The target is the cytotoxic translational repressor of a toxin-antitoxin stability system from the Stenosarchaea group. The binder, a nanobody (VHH), addresses a site formed by the target's N-terminal residues and the helical surface that follows them.

Target sequence: MVAGPKARAFIDLLPVKDQQIIVTTLDRLAAGPWPGKGGDKEKLVLPGGIISYRIHVGRRYTAFYTIDKEAKRVLVHFVMTIEQAHKKYGR

Starting nanobody sequence: QLQLVESGGGLVQAGGSMRLSCAASRNIEFLVLGWHRQAPGKQRELVAKIKWDRTEYADSVKGRFTISRDNTKNTVYLQMNSLKVEDTAVYYCAARRIGSSTYYWGQGTQVTVSS

Here is the predicted structure of the unmutated complex.
Amino acid sequence: MVAGPKARAFIDLLPVKDQQIIVTTLDRLAAGPWPGKGGDKEKLVLPGGIISYRIHVGRRYTAFYTIDKEAKRVLVHFVMTIEQAHKKYGR
Amino acid sequence: QLQLVESGGGLVQAGGSMRLSCAASRNIEFLVLGWHRQAPGKQRELVAKIKWDRTEYADSVKGRFTISRDNTKNTVYLQMNSLKVEDTAVYYCAARRIGSSTYYWGQGTQVTVSS
Repeated sequence: MVAGPKARAFIDLLPVKDQQIIVTTLDRLAAGPWPGKGGDKEKLVLPGGIISYRIHVGRRYTAFYTIDKEAKRVLVHFVMTIEQAHKKYGR
Repeated sequence: QLQLVESGGGLVQAGGSMRLSCAASRNIEFLVLGWHRQAPGKQRELVAKIKWDRTEYADSVKGRFTISRDNTKNTVYLQMNSLKVEDTAVYYCAARRIGSSTYYWGQGTQVTVSS
């Protein structure tokens, strides 16, 4: 599991309780990053055929991540509010 | 539970250098990691702290000590240069999760600086 600089910066600005919720969810994500039937995780096909994923966190946030199968690593690129994610990505 | 194990301590002459290592039993990406020290008869004090890429140091060690981390090895380091006799202490690795106030501690490693 690796958090990118934009994800880190967003987490740092949040209330302490929200930081804990996000960190707990992202730690669990490392063990099971693949989408299931529950809808909390979703595969996204972005322009250029780029594969990304999103997870809803604590009903307020969305994290966008990729999976490096070869390194067995999850890379979290962004964390934002659900409103921000919807406005920017329609998600 | 998170377990922390320090290594690299020992005897070193004043002016010398030493590197401490702290191996964590779990991924450290979302931890705030630090080094504390306790000299005989004194209270334990913060030496260095790292959160993400941001570092913080006690004034007494600024410019001489460097904290760093290698998340692929679940390890945090303390590089100690220009060591002084007053740096003699038991050094403890400490961690807490981001968003939490609960600390986990290692067992400590002795650093002795002789003149």

All structures and binding effects described here are computed, and none has been measured. Residues are numbered sequentially along each chain, without an antibody numbering scheme.

In the starting model, Glu29 of the binder's CDR1 lies against the target's N-terminus, and Phe30 rests on a largely nonpolar patch beside it. CDR2 faces target Arg8 and Asp12, while CDR3 reaches target Gln19, Val23 and Asp27. Each variant is built on and compared with the template, the best design up to that point.

## Variant 1: R97W and Y103E

Both substitutions lie in CDR3, where Arg97 forms a salt bridge with target Asp27 and Tyr103 makes no consistent target contact. Predicted binding is stronger, and this variant becomes the template. Trp97 rests against Asp27, which now pairs with binder Arg26. Binder Trp52 exchanges its hydrogen bond to target Asp12 for packing on Ile11 and Asp12. The interface may benefit from gaining an aromatic surface while Asp27 keeps a charged partner, although the two substitutions are not tested separately.

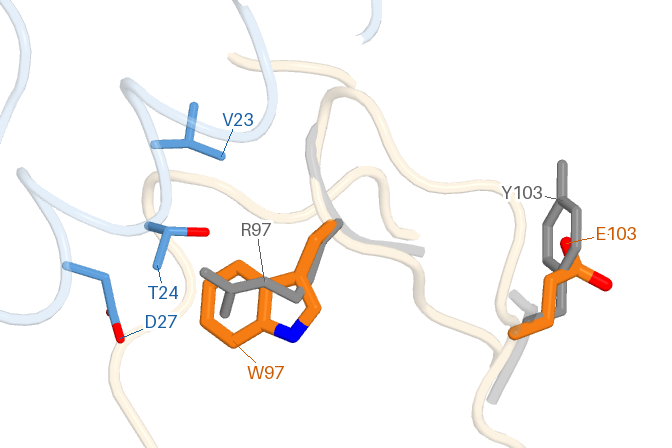
R97W and Y103E with target Val23, Thr24 and Asp27, showing old side chains in gray, new ones in orange and target residues in blue. The close-ups each come from a single predicted structure, whose polar contacts are dashed; the description keeps to bonds found in a majority of the models.

## Variant 2: W97R and I98L

In CDR3, Trp97 contacts target Asp27, and Ile98 lies against target Gln19 and Val23. Replacing both is expected to hurt binding, so the template is kept. Arg97 recovers its salt bridge with Asp27, but binder Arg26 and Phe30 lose their contacts with that residue, and Leu98 reaches only Val23. The restored ion pair thus appears to replace an existing one while packing is lost.

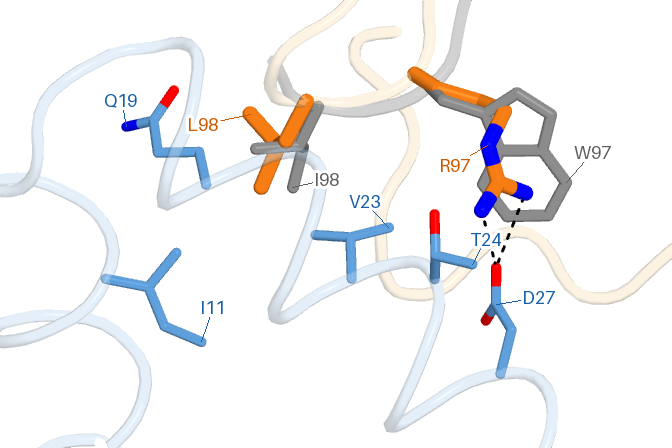
I98L and W97R with target Ile11, Gln19, Val23, Thr24 and Asp27.

## Variant 3: F30M

Phe30 in CDR1 sits among target Met1, Ala3, Val23, Leu26 and Asp27. The calculation disfavors methionine here, and it is not retained. Met30 keeps Met1, Val23 and Leu26 but misses Ala3 and Asp27. In CDR3, Trp97 gains contact with target Val23, and Ile98 loses target Gln19. A flexible, narrow side chain probably covers this patch less fully than an aromatic ring.

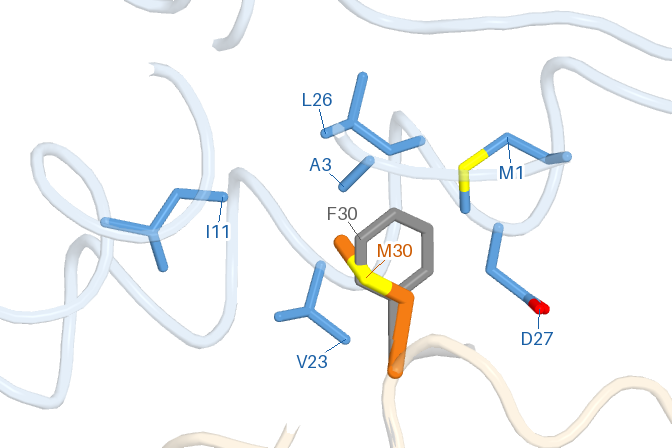
F30M with target Met1, Ala3, Ile11, Val23, Leu26 and Asp27.

## Variant 4: D53Y and S100K

Asp53 in CDR2 forms a salt bridge with target Arg8, while Ser100 in CDR3 only grazes target Gln20. The pair is predicted to be strongly deleterious and is discarded. Tyr53 lies against Arg8 and Lys100 against Gln20. The new packing may be a poor exchange for a negative charge beside Arg8, though the lysine could also contribute.

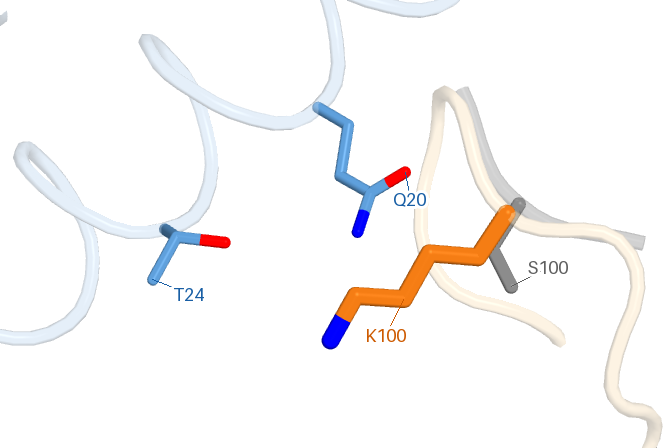
S100K with target Gln20 and Thr24.

## Variant 5: E29L

Glu29 in CDR1 touches target Met1 and Val2, hydrogen-bonds to the Ala3 backbone and forms a salt bridge with Arg8. With leucine, predicted binding is much weaker, and the template stands. Leu29 preserves the contacts with Met1 and Val2, but its side chain can make neither polar interaction. Binder Phe30 also loses target Ala3, and Trp52 shifts from packing on target Asp12 to hydrogen bonding with it. This single substitution suggests that much of the glutamate's value lies in its carboxylate.

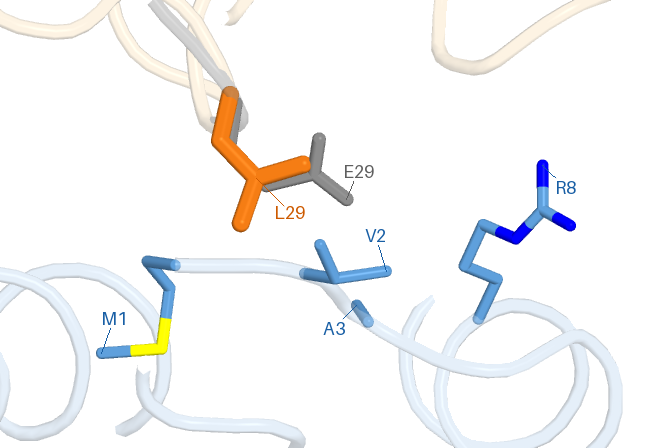
E29L with target Met1, Val2, Ala3 and Arg8.

## Variant 6: E29V, W52Q and S100F

Each CDR receives a substitution. Glu29 engages the target's N-terminus and Arg8, Trp52 covers target Arg8, Ile11 and Asp12, and Ser100 brushes target Gln20. The combination is predicted to diminish binding sharply and is dropped. The nanobody cannot be placed reliably, so its new contacts are unknown. Loss of the Glu29 carboxylate is a plausible cause, perhaps compounded by removal of the Trp52 ring.

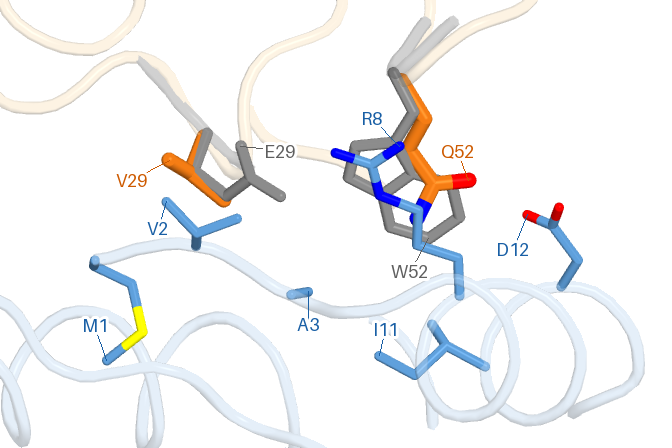
E29V and W52Q, laid onto the template's pose, with target Met1, Val2, Ala3, Arg8, Ile11 and Asp12.

## Variant 7: L31W

Leu31 in CDR1 has no persistent contact with the target. Tryptophan is predicted to boost binding and is carried into the new template. Trp31 makes no steady contact either, yet binder Lys51 gains a hydrogen bond to target Gln19, and Trp97 now touches target Val23 and hydrogen-bonds to Thr24. Binder Arg69 also no longer sits near the like-charged target Arg8. The effect is presumably indirect, with the larger ring adjusting the neighboring loops or the angle of approach.

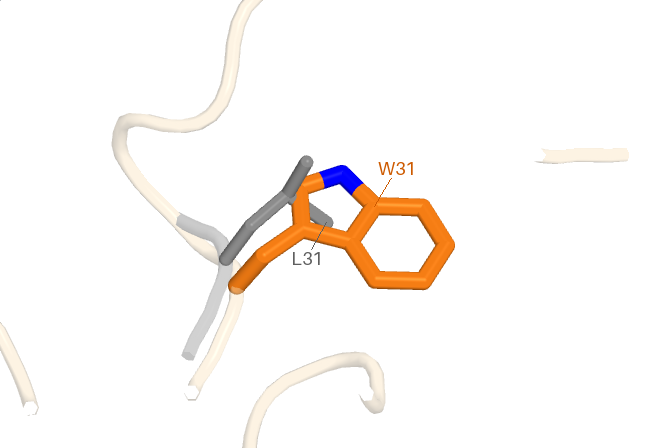
L31W, with no target residue near enough to be drawn.

## Variant 8: N27E, K51R and T55P

Lys51 in CDR2 pairs with target Asp12 and hydrogen-bonds to Gln19, whereas binder Asn27 (CDR1) and Thr55 (CDR2) lack stable target contacts. Together the substitutions are expected to help, and all three enter the template. Arg51 keeps the lysine's interactions, and Glu27 and Pro55 remain without steady partners. Binder Trp52 gains target Ala3 and hydrogen-bonds to Asp12 instead of packing on it, while Ile98 loses Gln19. Arginine may span its partners more comfortably, or proline may stiffen CDR2, but the contacts do not single out a cause.

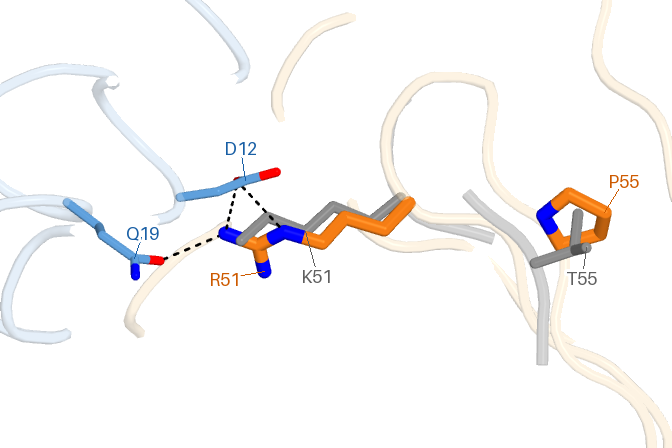
K51R and T55P with target Asp12 and Gln19.

## Variant 9: R26L, R51L and S100R

Arg26 in CDR1 pairs with target Asp27, Arg51 in CDR2 links target Asp12 and Gln19, and Ser100 in CDR3 skims target Gln20. This variant is heavily disfavored by the calculation and is set aside. No dependable model of the complex emerges. Leucine cannot replace either salt bridge, so the loss of partners for the target's aspartates is a likely explanation, although Arg100 may share responsibility.

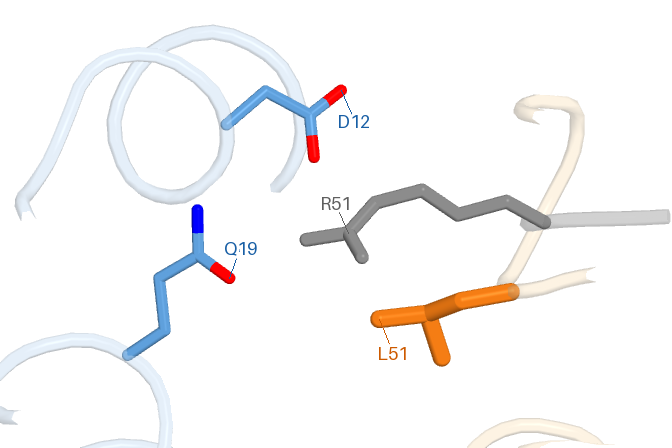
R51L with target Asp12 and Gln19.

## Variant 10: R51K and W97R

Two positions revert to their starting residues. Arg51 contacts target Asp12 and Gln19, and Trp97 lies across target Val23, Thr24 and Asp27, with a hydrogen bond to Thr24. Predicted binding is far weaker, and neither reversion is kept. Lys51 holds Asp12 but loses Gln19, which binder Ile98 touches again. Arg97 pairs with Asp27, contacts Val23 and hydrogen-bonds to its backbone, but loses Thr24. Its charge may add little where binder Arg26 already serves Asp27, though either reversion could carry the cost.

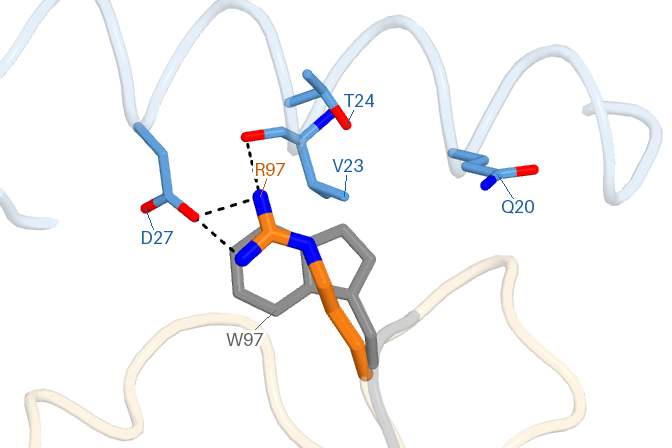
W97R with target Gln20, Val23, Thr24 and Asp27.

## Variant 11: R54Y and I98H

Arg54 in CDR2 forms a salt bridge with target Asp12, and Ile98 in CDR3 rests on target Val23. These substitutions are expected to hurt considerably, leaving the template unchanged. Tyr54 scarcely reaches Asp12. His98 touches Val23 and Gln19 and hydrogen-bonds to the latter, while binder Arg51 loses its own bond to Gln19. The binder's Gly99 backbone gains a hydrogen bond to target Gln20. The new polar contacts may fail to repay the displaced interactions and the cost of removing water from histidine.

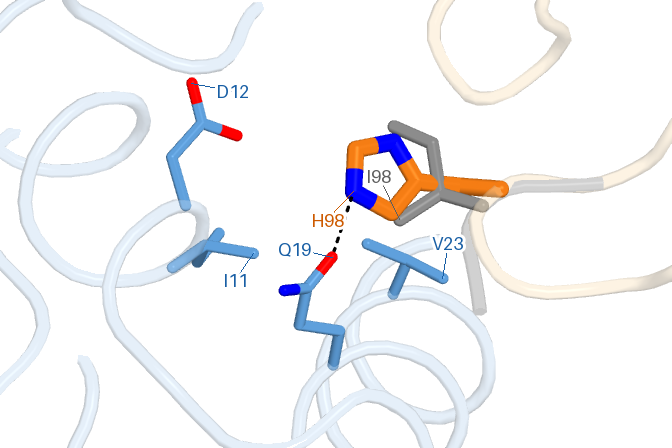
I98H with target Ile11, Asp12, Gln19 and Val23.

## Variant 12: G99K

Gly99 in CDR3 makes only marginal contact with target Val16, Gln19 and Gln20. Lysine is predicted to be highly deleterious and is not adopted. The binding geometry becomes too uncertain to assign contacts. There may be no room for a long side chain so near the helix, or the loop may need a backbone conformation that glycine adopts most easily.

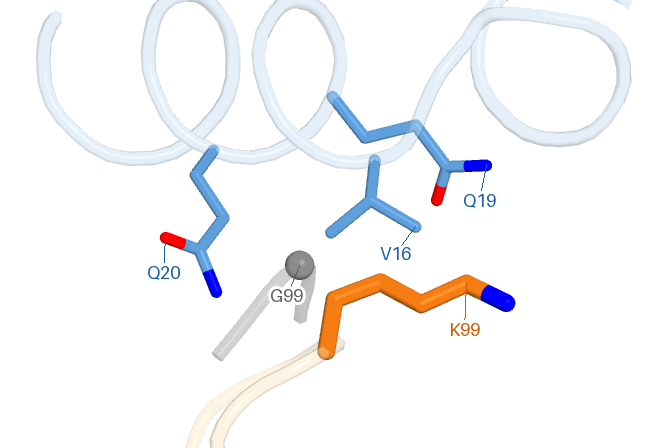
G99K with target Val16, Gln19 and Gln20.

## Variant 13: F30V, I98L and S100Q

Phe30 in CDR1 covers target Met1, Val23, Leu26 and Asp27. In CDR3, Ile98 also meets Val23, and Ser100 lightly touches target Gln20. The calculation strongly disfavors this combination, which is not carried forward. With no trustworthy placement of the nanobody, the cause is uncertain. Shrinking residue 30 while reshaping residue 98 could undo the nonpolar packing around Val23, in line with variants 2 and 3.

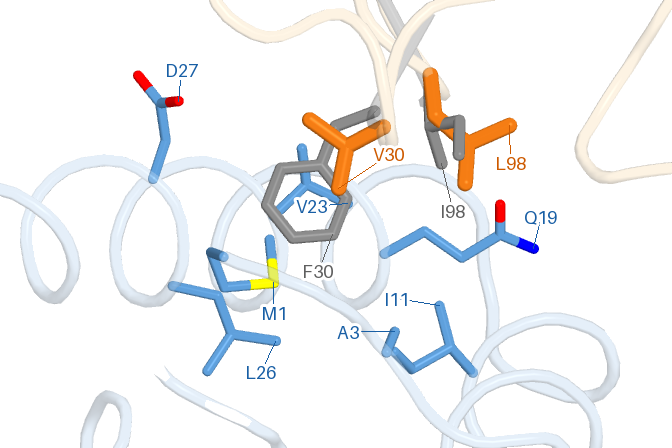
F30V and I98L with target Met1, Ala3, Ile11, Gln19, Val23, Leu26 and Asp27.

## Variant 14: E29D and G99P

Glu29 in CDR1 contacts target Val2, the Ala3 backbone and Arg8, while Gly99 in CDR3 just reaches target Val16, Gln19 and Gln20. The pair is predicted to diminish binding greatly, and the template is retained. The modelled complex is again unreliable. Aspartate shortens the reach of the carboxylate and proline restricts the backbone, and either could disturb the fit.

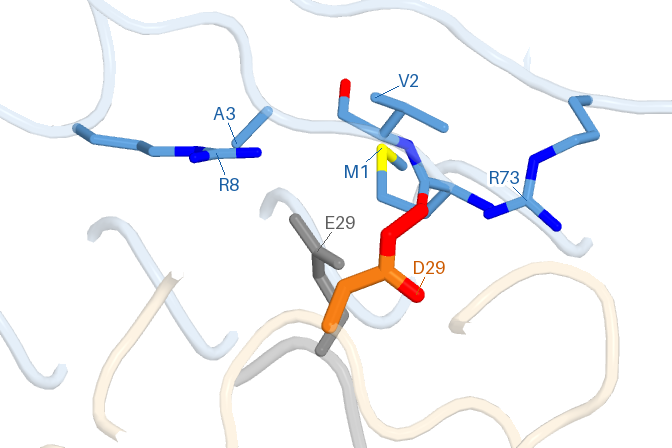
E29D with target Met1, Val2, Ala3, Arg8 and Arg73.

## Variant 15: R54K

Arg54 in CDR2 is paired with target Asp12. The change to lysine is predicted to be about neutral, and the template keeps arginine. Lys54 makes only slight contact with Asp12, so this salt bridge seems dispensable, perhaps because binder Arg51 and Trp52 still engage the aspartate. The loss in variant 11 therefore more likely reflects His98, the tyrosine's bulk or the missing positive charge than the broken bridge itself.

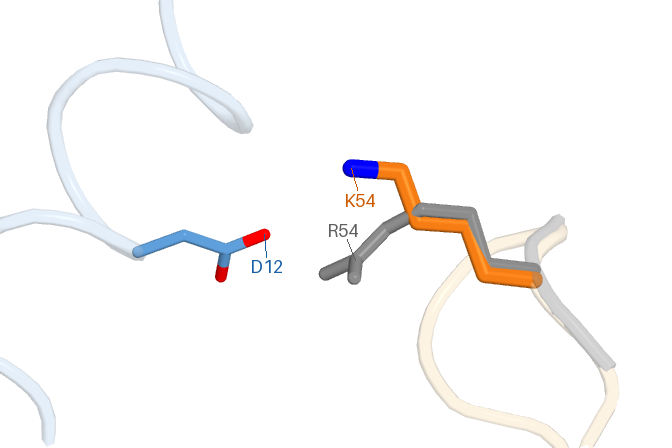
R54K with target Asp12.

## Variant 16: E29D and W97R

Glu29 in CDR1 engages target Val2, Ala3 and Arg8, and Trp97 in CDR3 spans target Val23, Thr24 and Asp27. Predicted binding is much weaker, so both substitutions are rejected. Asp29 touches only target Met1, with neither the backbone hydrogen bond nor the salt bridge. Arg97 pairs with Asp27 and bonds to the Val23 backbone but gives up Thr24, and binder Ile98 regains target Gln19. The contacts suggest that position 29 needs length as well as charge, although its effect is not isolated from that of W97R.

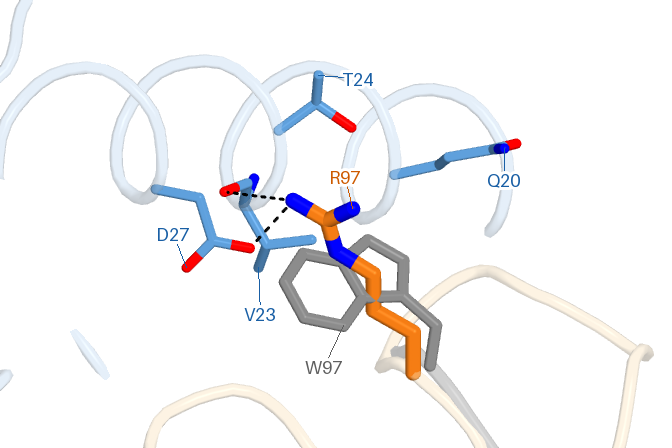
W97R with target Gln20, Val23, Thr24 and Asp27.

## Variant 17: I98H and S100E

Within CDR3, Ile98 lies on target Val23, and Ser100 grazes target Gln20. The two substitutions are expected to hurt binding substantially and are not kept. His98 retains Val23 and adds a hydrogen bond to target Gln19, Glu100 stays at the margin, and binder Trp52 loses target Ile11. These modest changes do not explain so large an effect. Histidine also appears in variant 11, which hints that a polar ring suits position 98 poorly.

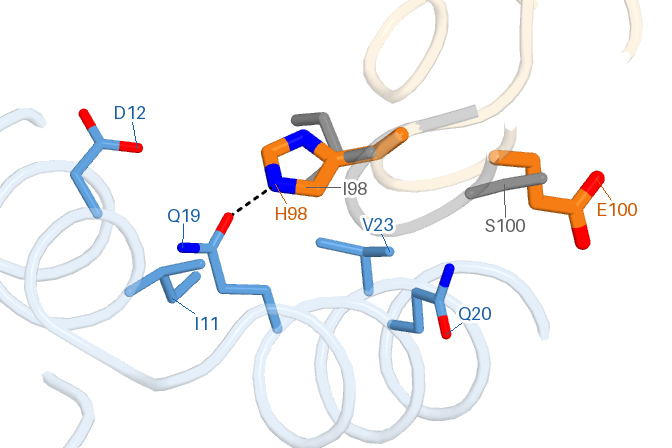
I98H and S100E with target Ile11, Asp12, Gln19, Gln20 and Val23.

## The resulting design and the target's preferences

The best design overall is variant 8, which carries N27E, L31W, K51R, T55P, R97W and Y103E. Its predicted binding is far stronger than that of the starting nanobody, and its interface is modelled with confidence.

Final nanobody sequence: QLQLVESGGGLVQAGGSMRLSCAASREIEFWVLGWHRQAPGKQRELVAKIRWDRPEYADSVKGRFTISRDNTKNTVYLQMNSLKVEDTAVYYCAARWIGSSTEYWGQGTQVTVSS

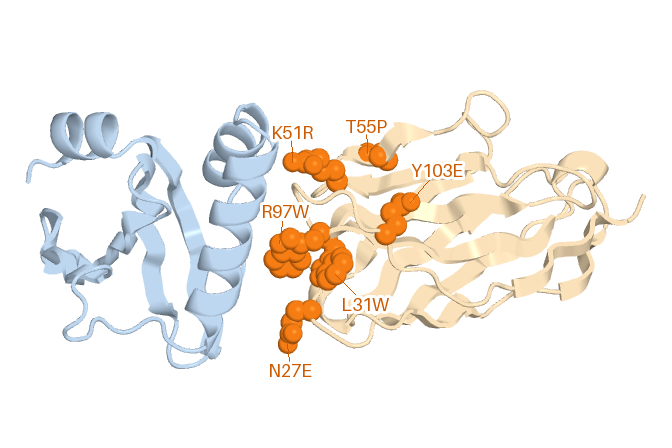
The whole final complex, with the target in pale blue, the binder in pale orange and side chains that differ from the start as orange spheres.

The predictions favor a binder that combines nonpolar packing around target Val23 with well-placed charges nearby. The packing comes from an aromatic Phe30, a branched aliphatic Ile98 and Trp97, which also hydrogen-bonds to target Thr24. Among the charges, glutamate at position 29 reaches both target Arg8 and the Ala3 backbone, Arg26 meets target Asp27, and Arg51 links target Asp12 and Gln19. Binder Trp52 covers target Ala3, Arg8 and Ile11 and hydrogen-bonds to Asp12.

Single substitutions support Glu29, Phe30, a glycine at position 99 and a tryptophan at position 31, just outside the interface. They also indicate that position 54 accepts either arginine or lysine. The other preferences rest on combined changes and are less certain. On that evidence, the calculation disfavors shortening or neutralizing Glu29, removing the Phe30 ring, enlarging Gly99, returning position 97 to arginine, placing leucine or histidine at 98, and stripping the charges from positions 26, 51 and 53.